# Changing a nanobody against a Lentilactobacillus DUF5082 domain-containing protein

Target: MDVTINQKFEALTNELHQTQAELADTRRELDKVKQNAPKSRRSGEWQKLRKEINEYVNSLDGKTAGRTWALIDAINTVIRFHVNIRNVNQINETNIDEARKTFEALKKIV

Starting nanobody binder, numbered sequentially: QVQLQESGGGLVQPGGSLRLSCAASGSTSGIFVMGWYRQVPGKERELVATIFPGNFPIFADSARGRFTISRGNAKNTVYLQMNNLKPEDTAVYYCWSLDLSTGLTPTWGQGTQVTVSS

Here is the predicted structure of the unmutated complex.
Amino acid sequence: MDVTINQKFEALTNELHQTQAELADTRRELDKVKQNAPKSRRSGEWQKLRKEINEYVNSLDGKTAGRTWALIDAINTVIRFHVNIRNVNQINETNIDEARKTFEALKKIV
Amino acid sequence: QVQLQESGGGLVQPGGSLRLSCAASGSTSGIFVMGWYRQVPGKERELVATIFPGNFPIFADSARGRFTISRGNAKNTVYLQMNNLKPEDTAVYYCWSLDLSTGLTPTWGQGTQVTVSS
């Protein structure tokens, strides 16, 4: 039992370190893409919507049981799927109307 | 088209438990959100619980701490575990789902009666 626990702990620790390294590498590559894409910028449309989502979810005190970020992530996930994008930073003038419709529909079931 | 079938309702004494099930069938690949409403005769439907992608639940105040919601292995099944039931929980419980391919309009089941009485 102690050997199995130690092996599992070491495996989880290694996975955490590898995941942290991959996250750091991914973030570095993302920063390069953002800096080298002069016409690909985060639009004010997403910034406004993100603020509205955060404010709405924070107003639901008690309903989230302290898991505010999990609900925000769930809402963002539904929006990404509906407008067919991988990242909410891809929300722009071409899909913001559909993203907002999705958010308004989700507010009716929270 | 999605169809929802509820089951698990019935008569139970105060303090008892019931587990409601809702199975979705048909074109279910687009379902993102599922949940439960309830309706007492003469009153409007009341949201009970919702489960979002990533298995994130939201509960009405009346249900928090007593009810849990979960998805089944089939992905298109949702359960509502109701514990410590009270007479005020007596209602018809409706399953619903949100499928973004149908324009964000919820699909509703037929409902299952839950009666909490001595």

All structures and outcomes here are computed predictions, not measurements.

## Trial 1: F32W and F52I

Q: Is the binder predicted to bind better with F32W and F52I?

A: No, worse. Originally, F32 in CDR1 rests on target F81, and F52 in CDR2 covers target L71, A74 and V110. Enlarging one ring and removing the other may spoil these hydrophobic fits, but the variant cannot be placed reliably, and neither change is tested alone.

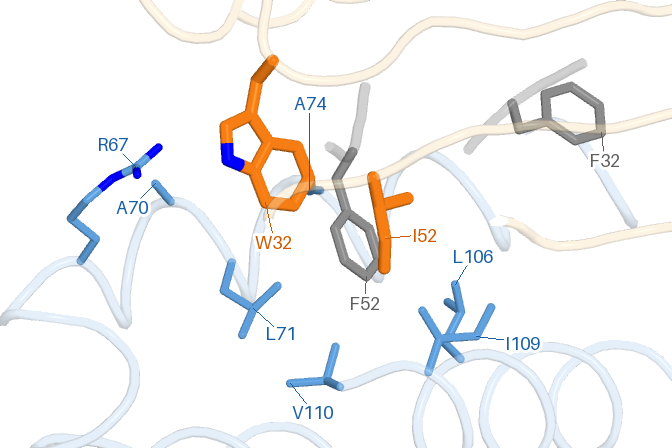
F52I and F32W with target L71, A74 and V110; close-ups show old side chains gray, new ones orange and target residues blue. Only one of the repeated predictions is pictured each time, with dashes for its possible hydrogen bonds; some don't hold up in repeat predictions, and the text doesn't count them.

## Trial 2: P53N

Q: Would the P53N variant be expected to lose grip?

A: Yes, its grip loosens. P53 in CDR2 lies against target V78. Polar asparagine plausibly suits that surface less and frees a backbone that proline restrains, though the variant's position is uncertain.

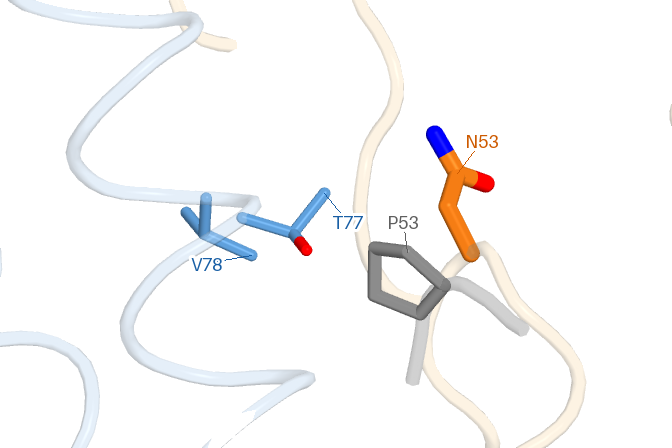
P53N laid onto the earlier pose, with target T77 and V78.

## Trial 3: P53I

Q: What is the predicted effect of P53I on binding?

A: Negative. Isoleucine is hydrophobic like target V78, yet no dependable pose emerges. Proline's shape or rigidity probably matters beyond its greasiness.

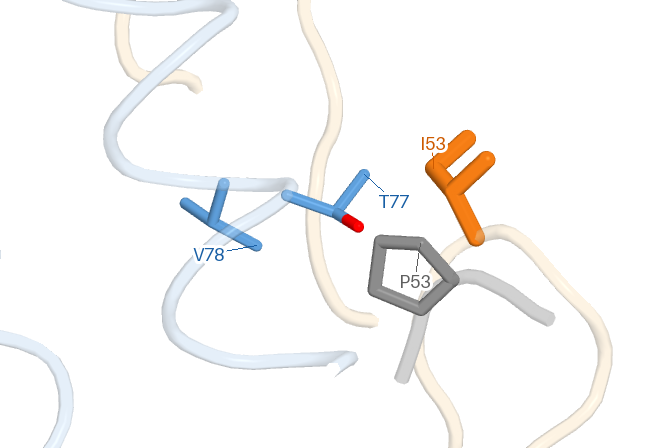
P53I laid onto the earlier pose, with target T77 and V78.

## Trial 4: L98W

Q: Would L98W tighten or loosen the modelled grip?

A: Tighten it greatly. L98 in CDR3 only grazes target L106 and I109, whereas tryptophan presses on both, plus V78 and A105. Its broad ring seems to fill a hydrophobic space that leucine leaves open.

The binder also shifts, with F52 trading target L71 for L106 and V33 moving from target I109 to V78. This variant replaces the start as the running best.

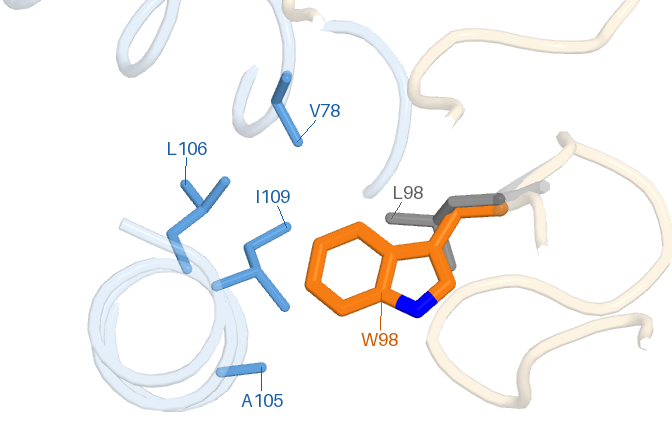
L98W with target V78, A105, L106 and I109, the old binder laid onto the new pose.

## Trial 5: F56G and W98L

Q: What happens to predicted affinity when F56G and W98L are introduced?

A: It falls sharply. Glycine removes the CDR2 ring lying on target R67, A70 and L71, while leucine undoes the tryptophan gain. Lost hydrophobic surface is a likely cause, but no trustworthy pose shows it.

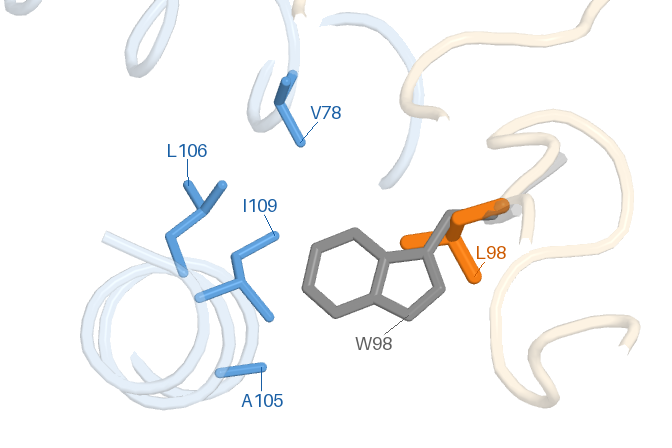
W98L laid onto the earlier pose, with target V78, A105, L106 and I109.

## Trial 6: P53M

Q: Does the binder bind better with P53M, as modelled?

A: No, far worse. P53 now nestles against target T77 and V78. The methionine variant has no convincing placement, which suggests that a long, flexible chain cannot substitute for the compact ring.

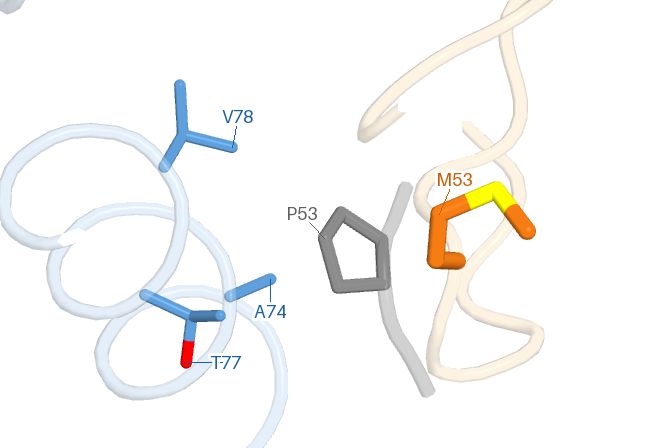
P53M laid onto the earlier pose, with target A74, T77 and V78.

## Trial 7: F56V and T102R

Q: Is a variant with F56V and T102R predicted to lose grip?

A: No, its grip tightens. Valine keeps phenylalanine's contacts with target A70 and L71 but releases R67, which now hydrogen-bonds to the backbone of binder N55. Binder F52 regains target L71, and L100 takes over target V78 from F32, V33 and W98.

Binder position 102, in CDR3, makes no lasting contact before or after. The smaller valine may let CDR2 settle, though credit cannot be divided. Both changes enter the running best.

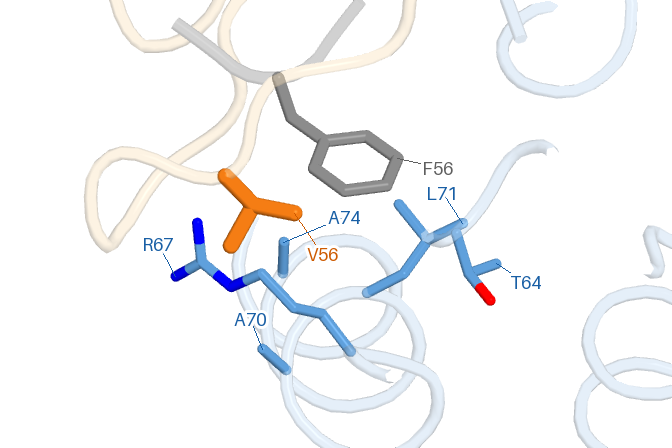
F56V with target R67, A70 and L71.

## Trial 8: P53I and V56Y

Q: What is the computed effect of P53I and V56Y on binding?

A: Strongly negative. Tyrosine retains target A70 and L71 and adds hydrogen bonds to the backbone of target T64 and R67. Isoleucine, however, loses proline's hold on target A74, T77 and V78. The binder shifts, pulling F52 and W98 off target I109 and breaking the N55 bond. The new hydrogen bonds apparently cannot repay these losses.

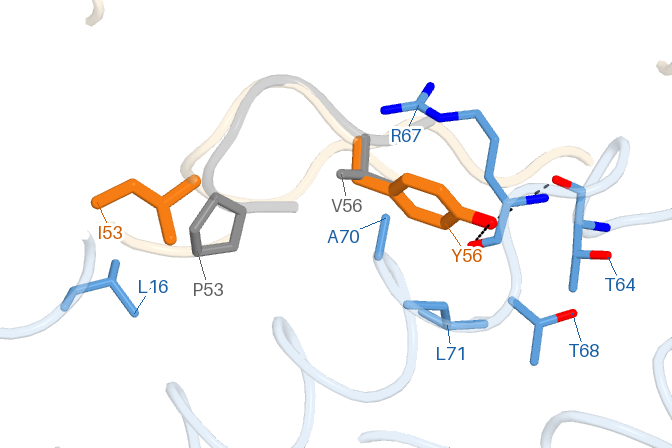
V56Y and P53I with target T64, R67, A70 and L71, the old binder laid onto the new pose.

## Trial 9: F32S and I58H

Q: Would F32S and I58H tighten or loosen the predicted grip?

A: Loosen it greatly. Serine gives up target F81. I58 in CDR2 spans target K63, L71 and V110, but the more polar histidine only brushes K63. In the shifted pose, binder L47 and T50 also lose their packing on target I109. Either change could be responsible.

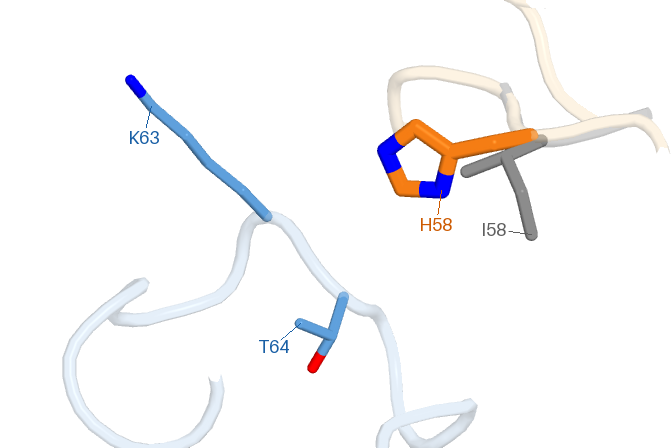
I58H with target K63 and T64, the old binder laid onto the new pose.

## Trial 10: F52L and W98L

Q: What happens to modelled affinity with F52L and W98L?

A: It drops steeply. F52 reaches target L71, A74, L106, I109 and V110, while leucine keeps only A74. The leucine at 98 loses steady contact with target A105, L106 and I109. Both seem too small to cover this patch as the aromatic rings do.

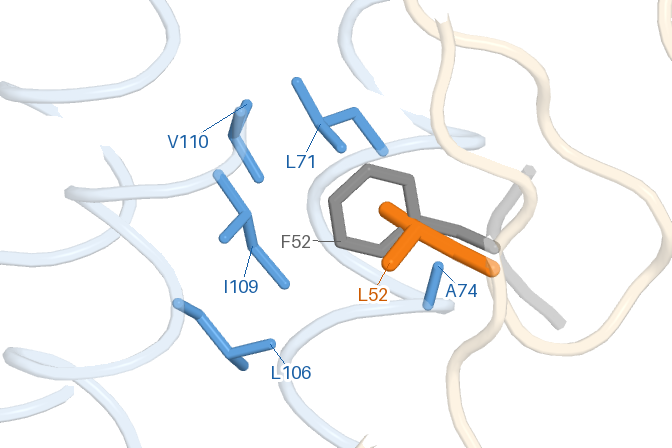
F52L with target L71, A74, L106, I109 and V110.

## Trial 11: F52Y

Q: Is binding expected to be better with F52Y?

A: No, much worse. Tyrosine holds target L71 and A74 but loses L106, I109 and V110. Binder T50 also loses its hydrogen bond to the target I109 backbone, although binder Y37 gains one there. The added hydroxyl probably fits poorly in this close, nonpolar setting.

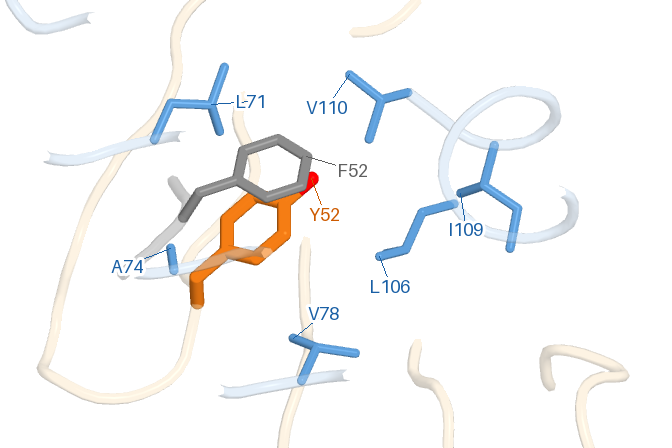
F52Y with target L71, A74, L106, I109 and V110.

## Trial 12: P53R

Q: Would the P53R variant lose grip in the prediction?

A: Yes, its grip loosens severely. Long, charged arginine replaces the ring seated on target A74, T77 and V78, and the binder cannot be positioned with any certainty. Like the other replacements, it points to a need for proline's geometry.

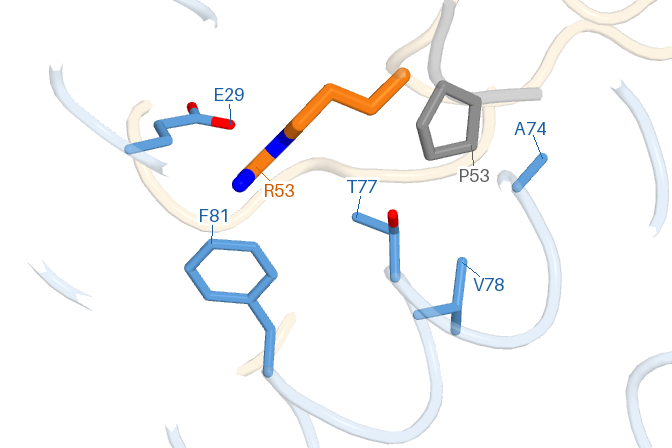
P53R laid onto the earlier pose, with target A74, T77 and V78.

## Trial 13: P106Y

Q: How is P106Y predicted to affect binding?

A: Positively. Binder P106 in CDR3 has no stable contact, but tyrosine reaches target I109. Its ring likely extends the cover that binder F52, W96 and W98 already give that residue. Y106 joins the running best.

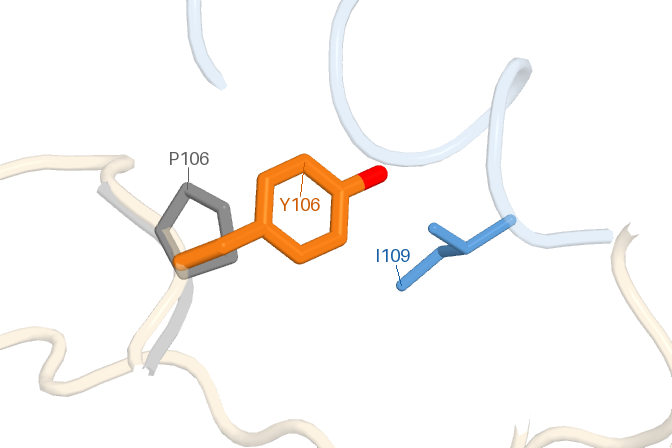
P106Y with target I109.

## Trial 14: F59W

Q: Would F59W tighten or loosen the computed grip?

A: Loosen it. Either ring at this CDR2 position merely skims target K63. The extra bulk adds no contact, and the contacts do not explain the decline.

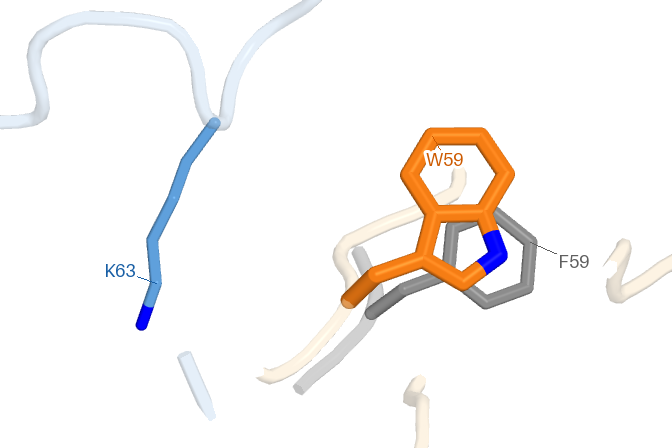
F59W with target K63.

## Trial 15: I31F and W98L

Q: What happens to predicted affinity when I31F and W98L are introduced?

A: It falls. Position 31 in CDR1 has no steady contact with either side chain. Leucine at 98 loses target A105 and scarcely reaches L106 and I109, while binder P53 slips off target A74. Thinner packing may contribute, but the pair leaves the cause open.

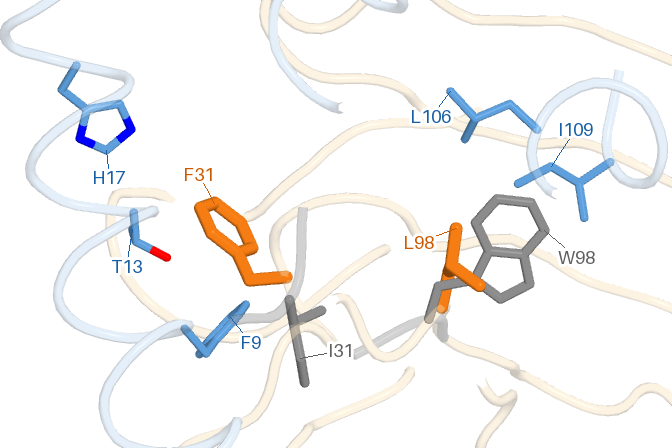
W98L and I31F with target L106 and I109, the old binder laid onto the new pose.

## Trial 16: I31F

Q: Is the binder predicted to bind better with I31F alone?

A: No, worse. Neither side chain engages the target consistently, so contacts offer no explanation. The previous trial's loss therefore cannot be assigned to W98L alone.

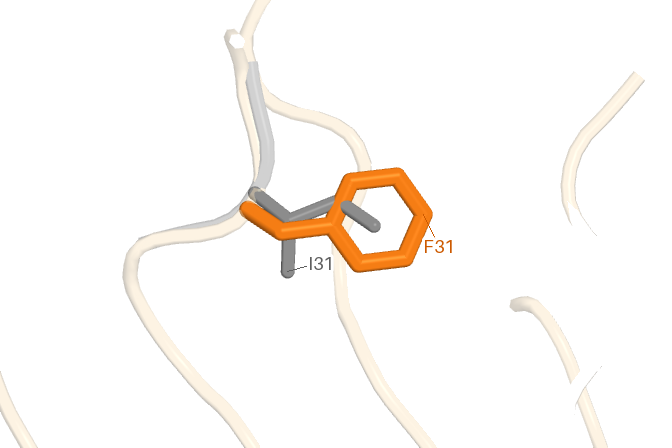
I31F, with no target residue close enough to be drawn.

## Trial 17: F32S and L100V

Q: Would a variant with F32S and L100V be expected to lose grip?

A: No, its grip stays about the same. Serine again leaves target F81. Valine at 100 in CDR3 keeps leucine's contact with target V78 and its backbone hydrogen bond to target H82, and also meets F81.

Binder I31 reaches target T77 and F81, while P53 loses target A74 and T77. Fresh cover for F81 may offset the missing ring. Neither change is carried forward.

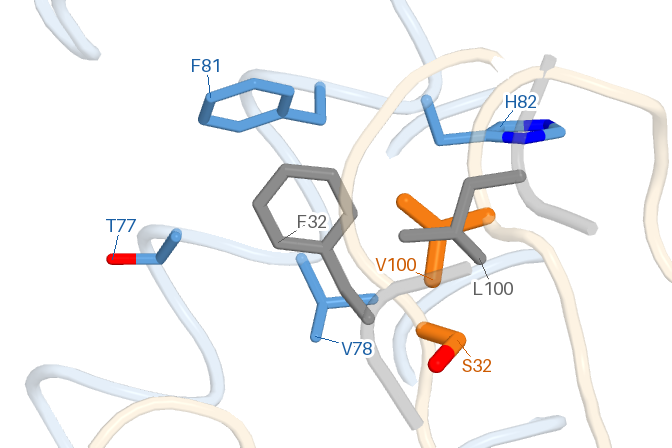
L100V and F32S with target T77, V78, F81 and H82.

## What this target wants from a binder

The overall best carries F56V, L98W, T102R and P106Y, and is predicted to bind far better than the start, with a confidently modelled interface.

Final sequence: QVQLQESGGGLVQPGGSLRLSCAASGSTSGIFVMGWYRQVPGKERELVATIFPGNVPIFADSARGRFTISRGNAKNTVYLQMNNLKPEDTAVYYCWSWDLSRGLTYTWGQGTQVTVSS

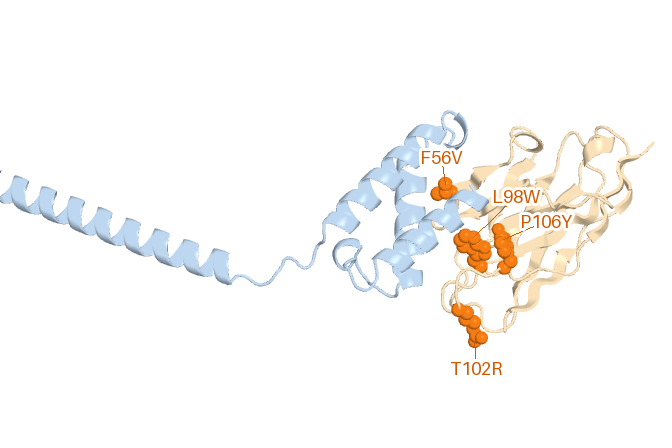
The final complex, with the target pale blue, the binder pale orange and side chains that differ from the start as orange spheres.

The predictions favor aromatic cover for the target's hydrophobic helical surface around L106 and I109. That means phenylalanine at binder position 52, tryptophan at 98 and tyrosine at 106, supported by L47, W96 and the T50 hydrogen bond to the target I109 backbone.

They also favor proline at binder 53 against target A74, T77 and V78, and aliphatic side chains at 56 and 58 against target L71, although the evidence for those two comes from paired changes. Target F81 appears to want a hydrophobic partner, which need not be binder F32.

The predictions argue against replacing binder P53, adding a hydroxyl at 52, shrinking the rings at 52 or 98, and adding bulk at 31 or 59, where it gains no contact.